Designing a nanobody against a UPF0033 domain protein

A lysine sits in a helix among leucines, a valine and an alanine, a positive charge on an otherwise greasy stretch of surface. It belongs to our target, a UPF0033 domain-containing protein from unclassified Planctomycetota.

Here is the target: MDVVRVDLRGVPCPLNLVKAKLAIEKIPVGDILEIDLDGGEPIRNLPVSLGRQGQEILETTKHENHFSLKVRRRL

And here is the starting nanobody: QVQLVESGGGLVQPGGSLRLSCAASGFTFSDADMNWYRQVPGQGLEWVTSILAKGMTFYADSVKGRFTVSRDNPKSTVSLQMNSLKPEDTGVYYCMAEPDIFSSDKHWGQGTQVTVSS

Here is the predicted structure of the unmutated complex.
């Protein structure tokens, strides 16, 4: 199982959700995508939106200047 | 080597129009997401618009209805039609290419100045 990263810092809604979905579609089902996000609306909303779409939200990590989100592709 | 060259900037009166172009080379243009950002005096970079490889477009609220982004894959160019320009649109406009959604490398042009003033 490989972990693939995508950097969505500086990317506003709804573009950040679209890019996250496209990235998830490019990895095998069962694999993990790690997403870098800004604080505020991105980290508040993206995990909820991806979870509602059926993906598995594994963890959210706060870093010094941003957040990261691990999502396993289920669909 | 990736190269992005913006053109089409200039001085225009409020309410006027400009069309920016970004000529790209050094990567598979049809696979890339293309973006426009601007540097407004006294502020950081502001995202303006994106056109994804598959053709979907996205706009900042401040430019919706006034700006239109398009791409010409055979010519490896992205264009930004800017209508109803306001003084607040003044800035240096940069083209940015993302050749691969997982790429850590974001490629930037040198910028083209847009000035909206009486």
């Amino acid at each position: 199982m490989d972990v693939v990263r995508v950097d969505l810092r500086g990317v506003p809604c709804p573009l950040n959700l679209v890019k996250a979905k496209l990235a998830i579609e490019k990895i095998p089902v069962g694999d993990i995508l790690e997403i870098d996000l800004d604080g505020g609306e991105p980290i508040r909303n993206l995990p909820v939106s991806l979870g509602r779409q059926g993906q598995e939200i594994l963890e959210t990590t706060k870093h010094e200047n941003h957040f990261s989100l691990k999502v396993r592709r289920r669909l | 080597q990736v190269q992005l060259v913006e053109s089409g900037g200039g001085l225009v009166q409020p309410g006027g129009s400009l069309r920016l172009s970004c000529a790209a080379s050094g990567f598979t243009f049809s696979d890339a997401d293309m973006n426009w950002y601007r540097q407004v005096p006294g502020q950081g970079l502001e995202w303006v618009t994106s056109i994804l490889a598959k053709g979907m477009t996205f706009y900042a609220d401040s430019v919706k209805g006034r700006f239109t982004v398009s791409r010409d894959n055979p010519k490896s160019t992205v264009s930004l039609q800017m209508n109803s320009l306001k003084p607040e649109d003044t800035g240096v406009y940069y083209c940015m290419a993302e050749p691969d959604i997982f790429s850590s490398d974001k490629h930037w042009g040198q910028g083209t100045q847009v000035t909206v003033s009486s």

Numbering runs sequentially along each chain and follows no antibody scheme. The structures and binding effects here are all model predictions, so experiments might tell a different story.

That lysine is the target's Lys19, and at the start it forms salt bridges with the binder's Asp33 in CDR1 and Glu98 in CDR3. To one side, the binder's Trp47 and Phe58 cover the area around target Leu15. To the other, its Ile101 and Phe102 lie against target Ala23 and Lys26. Each candidate is made from the best design so far, which we will call the template.

1. We begin with three mutations together: methionine 56 to glutamate, glutamate 98 to serine and isoleucine 101 to leucine. The candidate ranks lower. In the template, Met56 grazes the target's Val18 and Leu22, Glu98 pairs with its Lys19, and Ile101 lies along its helix. The mutant cannot be placed with confidence, and we cannot assign the loss to any one mutation.

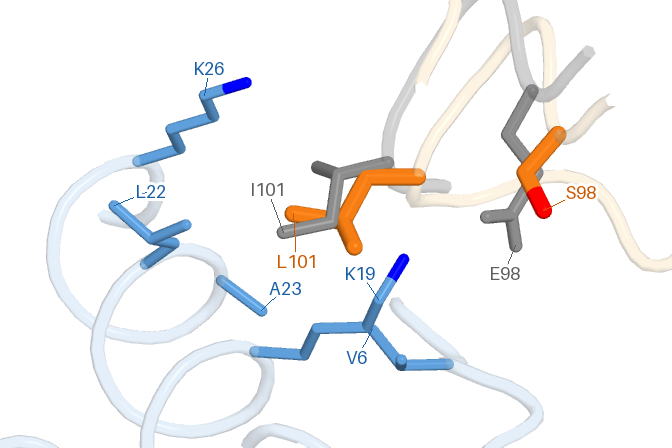
Isoleucine 101 to leucine and glutamate 98 to serine near Lys19, Leu22, Ala23 and Lys26, with old side chains gray, new ones orange and target residues blue. Dashes in these pictures mark polar contacts in a single prediction; only those that persist from model to model count as bonds in the text.

2. Changing lysine 106 to tyrosine, in CDR3, is predicted to diminish binding. The lysine makes glancing contact with the target's Asp7 and Arg9, while tyrosine yields no dependable complex. A flexible, positive side chain may suit the neighborhood of Asp7 better than a neutral ring does.

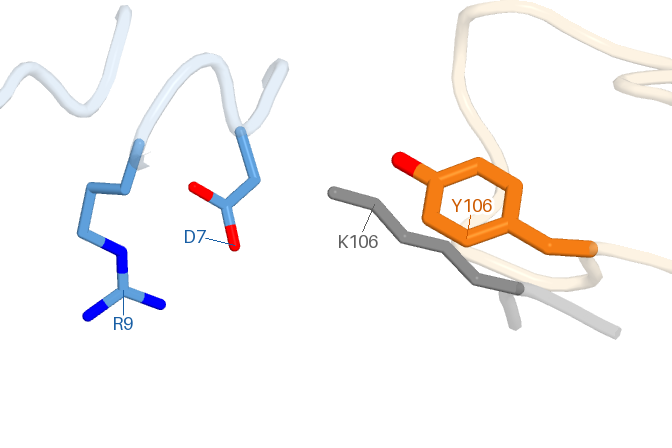
Lysine 106 to tyrosine, beside the target's Asp7 and Arg9.

3. With threonine 28 to lysine, in CDR1, predicted affinity is about the same. Neither side chain keeps up any contact with the target, which probably explains the indifference. The template retains threonine.

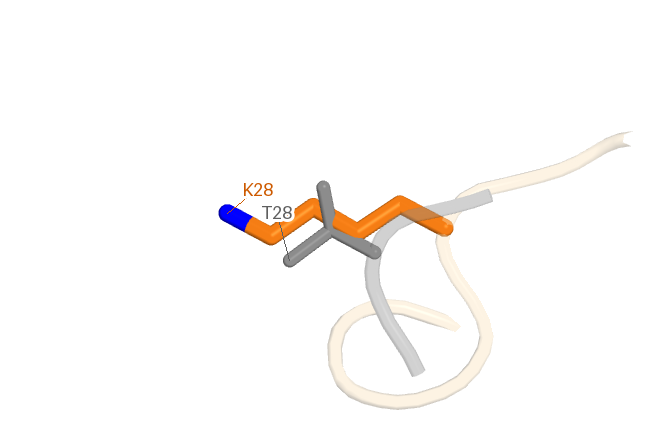
Threonine 28 to lysine, with no target residue near enough to draw.

4. Next comes leucine 52 to tyrosine, in CDR2, and the modelled interface deteriorates. The leucine skims the target's Leu15, Val18, Lys19 and Leu22. With tyrosine, the binder's placement is uncertain, perhaps because a long, rigid ring is hard to fit so close to the helix.

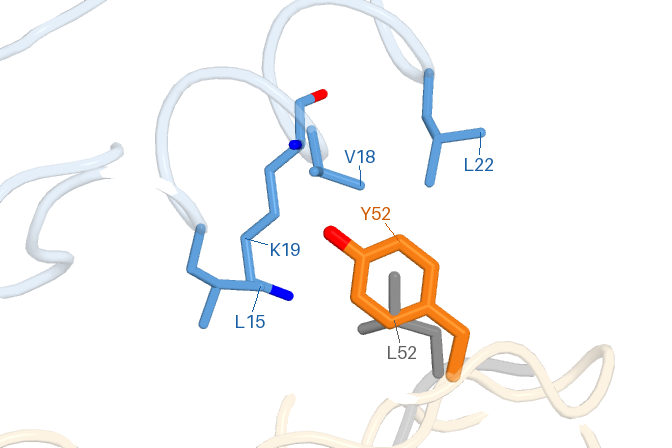
Leucine 52 to tyrosine, facing the target's Leu15, Val18, Lys19 and Leu22.

5. Serine 50 to arginine, also in CDR2, gives a predicted loss. The small serine only just reaches the target's Leu15, and the arginine version has no reliable bound structure. A bulky cation plausibly fits poorly against that leucine, with the target's positive Lys19 nearby.

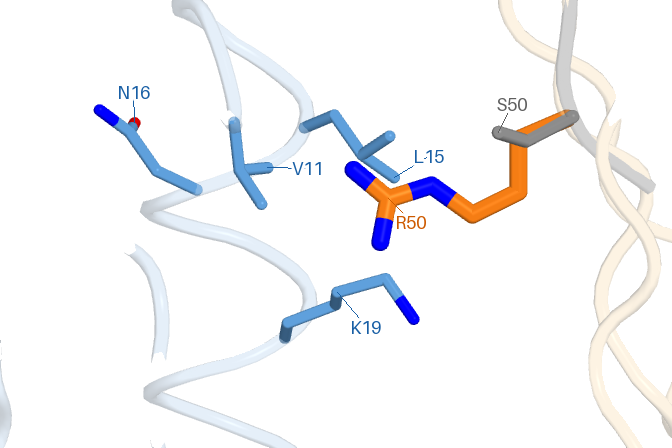
Serine 50 to arginine, laid onto the template's pose near the target's Val11, Leu15, Asn16 and Lys19.

6. Now take glutamate 98 to asparagine, which ranks about level with the template. The salt bridge to the target's Lys19 becomes a hydrogen bond to the same residue. A negative charge thus seems dispensable here, possibly because the binder's Asp33 already supplies one. The mutation is not carried forward.

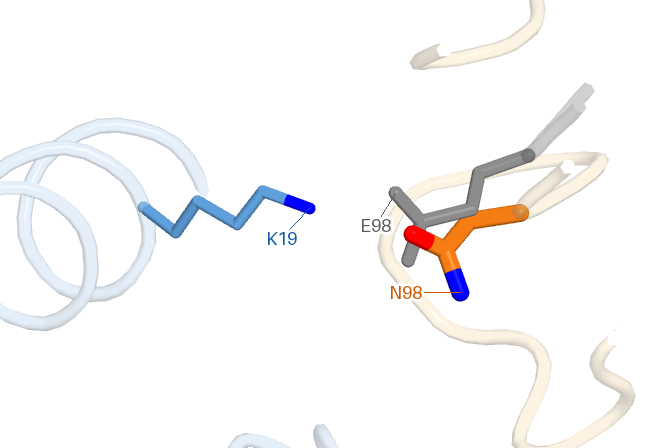
Glutamate 98 to asparagine, next to the target's Lys19.

7. For isoleucine 101 to glutamine, predicted affinity is lower. The isoleucine rests against the target's Lys19, Leu22, Ala23 and Lys26, and the mutant settles into no clear binding mode. Remember that a lysine is hydrocarbon for most of its length, so this patch is greasier than it sounds and probably a poor home for an amide.

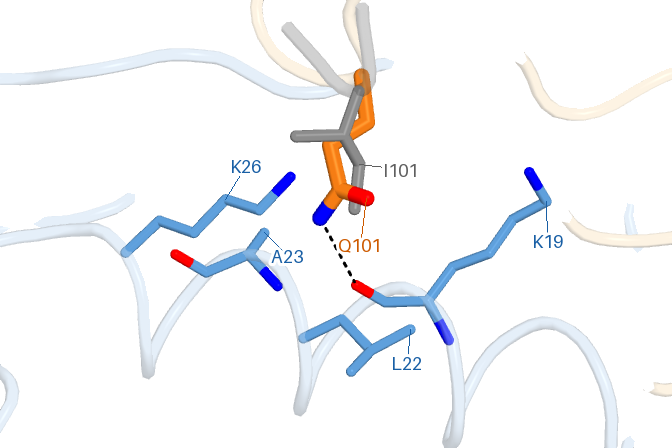
Isoleucine 101 to glutamine, among the target's Lys19, Leu22, Ala23 and Lys26.

8. One step along CDR3, phenylalanine 102 to leucine leaves predicted binding essentially unchanged. Leucine meets the same target residues as the ring does: Val4, Ala23 and Lys26. This suggests that hydrophobic bulk is enough, aromatic or otherwise. Phenylalanine stays in the template.

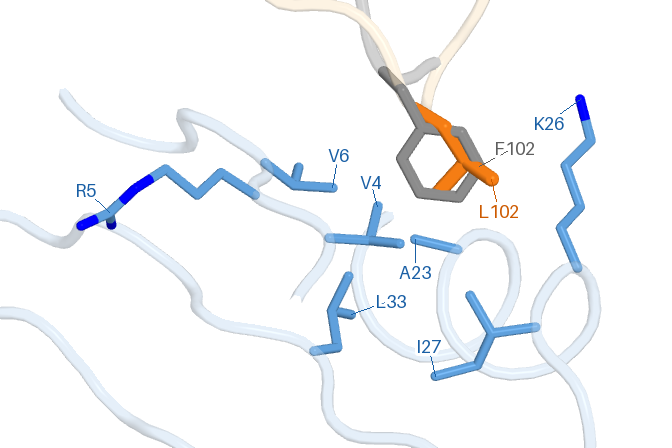
Phenylalanine 102 to leucine, with target residues including Val4, Ala23 and Lys26.

9. Back in CDR2, phenylalanine 58 to lysine ranks lower. The ring covers the target's Pro14, Leu15 and Val18, whereas the lysine variant gives no trustworthy structure. The likely reason is that this nonpolar patch offers a charge nothing to pair with.

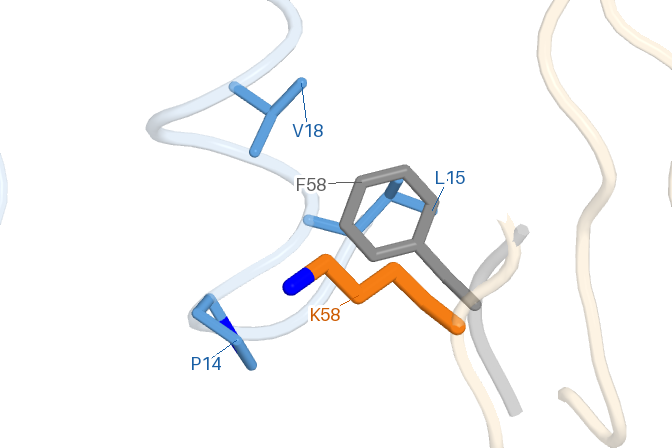
Phenylalanine 58 to lysine, by the target's Pro14, Leu15 and Val18.

10. This candidate combines methionine 56 to isoleucine, phenylalanine 58 to valine and glutamate 98 to isoleucine. The modelled interface improves. Ile56 sits against the target's Leu22, which methionine only brushes, and Val58 keeps the ring's contacts with target Pro14, Leu15 and Val18. Ile98 gives up the salt bridge and scarcely reaches target Lys19. Elsewhere, the binder's Trp47 gains contact with target Pro14, and its Ser50 closes up to target Leu15. Compact, branched side chains may let the surfaces fit more snugly, but no single mutation can take the credit. All three enter the template.

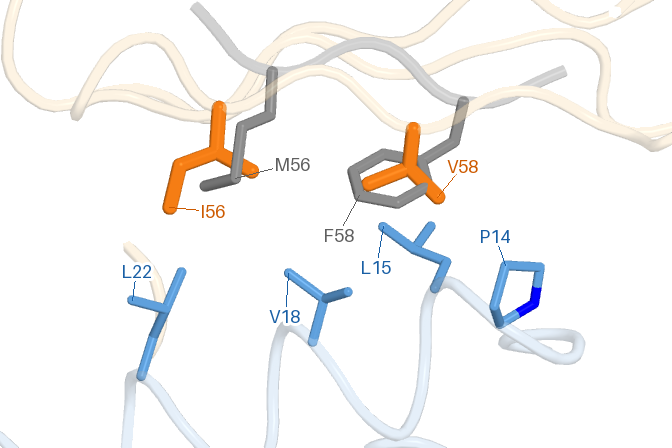
Phenylalanine 58 to valine and methionine 56 to isoleucine, along the target's Pro14, Leu15, Val18 and Leu22.

11. Phenylalanine 102 to tyrosine brings a large predicted loss. The phenylalanine nestles among the target's Val4, Ala23 and Lys26, and with just a hydroxyl added, the complex can no longer be modelled confidently. Since leucine is tolerated here, the extra length or polarity is the likely trouble.

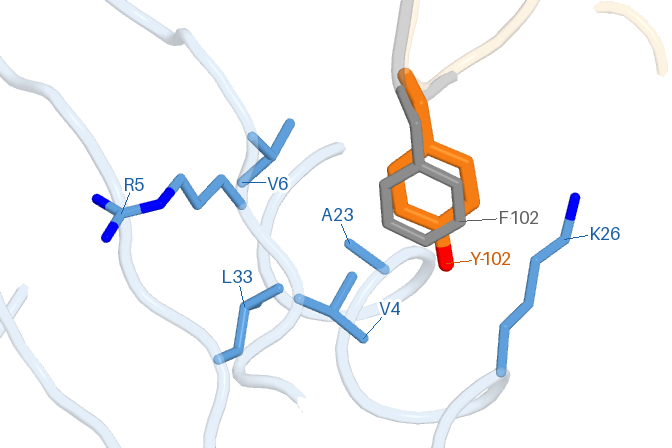
Phenylalanine 102 to tyrosine, near the target's Val4, Val6, Ala23, Lys26 and Leu33.

12. Isoleucine 101 to glutamine, now on the updated template, is predicted to diminish binding. This time we can see where the glutamine goes. It lightly touches the target's Val6, Lys19, Leu22, Ala23 and Lys26, without isoleucine's close fit to the helix. That supports the idea that this position needs nonpolar packing.

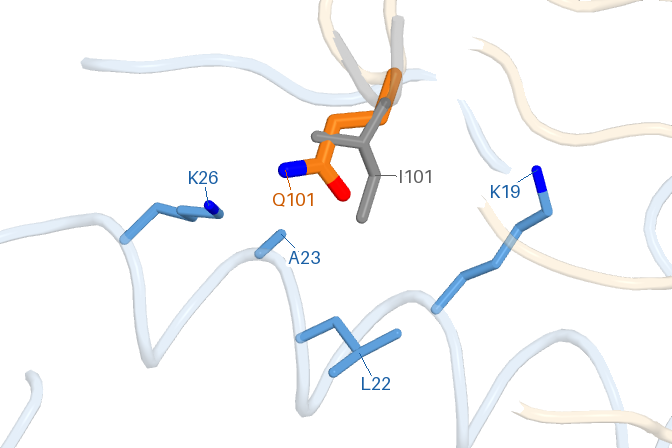
Isoleucine 101 to glutamine, opposite the target's Lys19, Leu22, Ala23 and Lys26.

13. Lysine 106 to arginine is predicted to boost binding. In the current template the lysine merely grazes the target's Arg9, whereas arginine makes a hydrogen bond to the backbone of target Asp7. Arginine keeps the charge while adding reach and hydrogen-bond donors, which probably accounts for the difference. We carry it forward.

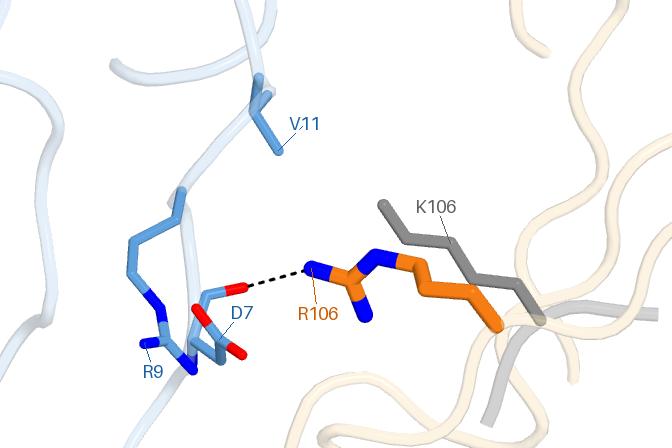
Lysine 106 to arginine, beside the target's Asp7, Arg9 and Val11.

14. Lysine 54 to glutamate reverses a charge in CDR2, and predicted affinity is higher. The lysine has only faint contact with the target's Leu22 and Glu25, while the glutamate forms a salt bridge with target Lys26. Although the target offers both charges here, its positive one appears easier to engage from this position. Glu54 joins the template.

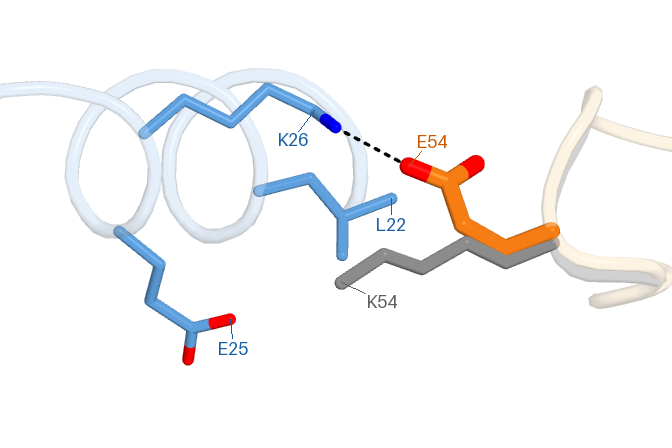
Lysine 54 to glutamate, near the target's Leu22, Glu25 and Lys26.

15. With arginine 106 to methionine, the candidate ranks far lower. Methionine's side chain cannot donate the hydrogen bond to the backbone of target Asp7, and no convincing bound arrangement emerges. Taken with the tyrosine result, this suggests that the position favors a positively charged donor.

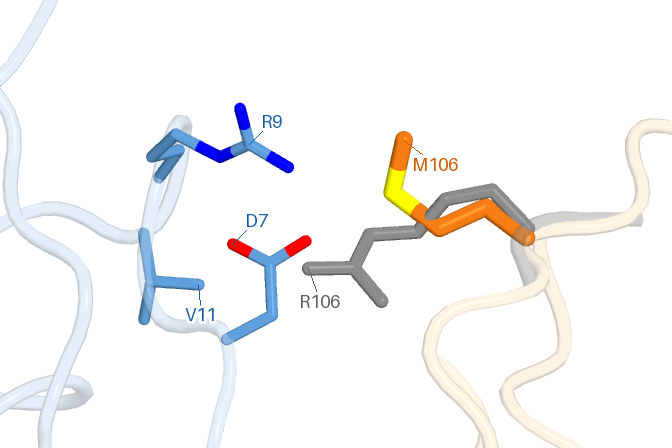
Arginine 106 to methionine, laid onto the template's pose by the target's Asp7, Arg9 and Val11.

16. Aspartate 105 to glutamate makes no real difference to predicted affinity. Although it adjoins Arg106 in CDR3, neither acid holds a lasting contact with the target. The template keeps aspartate.

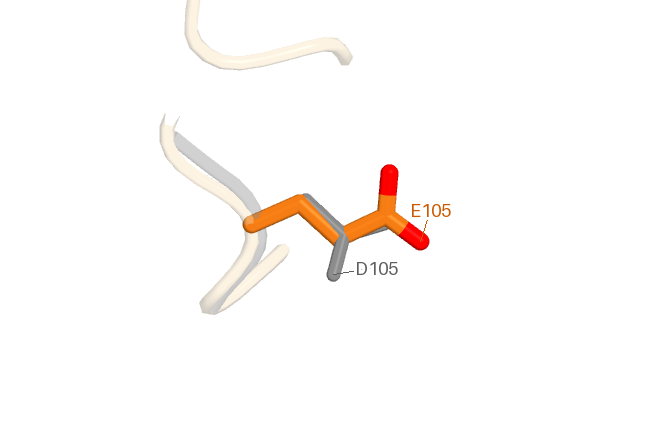
Aspartate 105 to glutamate, with no target residue close enough to show.

17. Phenylalanine 102 to tyrosine is tried with Arg106 and Glu54 in place, and the modelled interface deteriorates sharply. The tyrosine lies against the target's strand at Val4 and Val6, giving up Ala23 and Lys26 on the helix. The binder's Ile101 also loses its packing with target Lys19 and Leu22, as does its Val58 with target Pro14. Accommodating the hydroxyl seems to disturb the fit well beyond its own position.

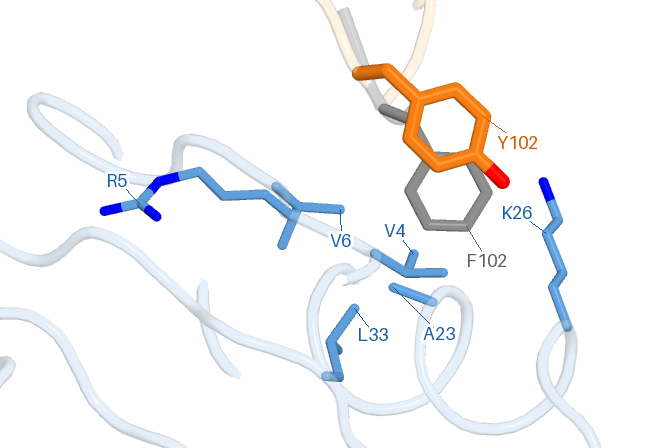
Phenylalanine 102 to tyrosine, shown with the target's Val4, Val6, Ala23 and Lys26.

The best design is therefore candidate 14, which carries Glu54, Ile56, Val58, Ile98 and Arg106. It ranks far higher than the starting nanobody, though its interface is predicted with only moderate confidence.

Here is its sequence: QVQLVESGGGLVQPGGSLRLSCAASGFTFSDADMNWYRQVPGQGLEWVTSILAEGITVYADSVKGRFTVSRDNPKSTVSLQMNSLKPEDTGVYYCMAIPDIFSSDRHWGQGTQVTVSS

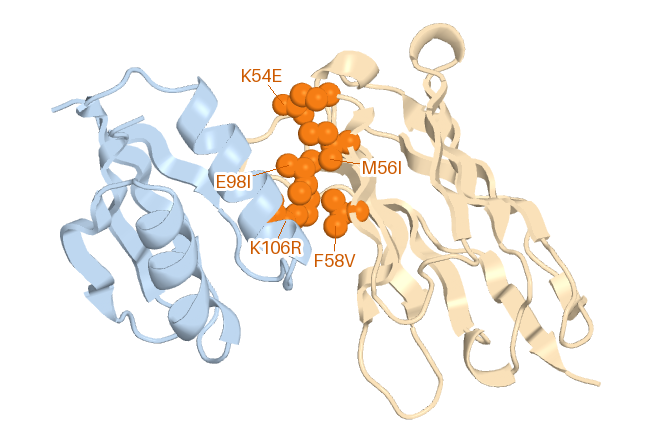
The whole final complex, with the target pale blue, the binder pale orange and the side chains that differ from the start as orange spheres.

So what does this target want from a binder? The predictions favor nonpolar cover along its helix. The binder's Trp47, Val58 and small Ser50 gather around target Leu15, its Leu52 lies against target Lys19, and its Ile56 meets target Leu22, although Ile56 and Val58 are supported only as a package with Ile98. In CDR3, the favored choices are isoleucine at 101 and phenylalanine at 102, where leucine does about as well on the starting design.

Around that core, the predictions favor well-placed polar partners: Asp33 for the target's Lys19, Glu54 for its Lys26, and Arg106 for the backbone of its Asp7. The binder's framework Tyr37 also bonds to the backbone of target Gly10, though like Asp33 and Trp47 it is untested by mutation. Binder position 98 does not appear to need an acid. What the predictions advise against in the binder is arginine at 50, tyrosine at 52, lysine at 58, glutamine at 101 and, most strongly, tyrosine at 102 or giving up the positive donor at 106.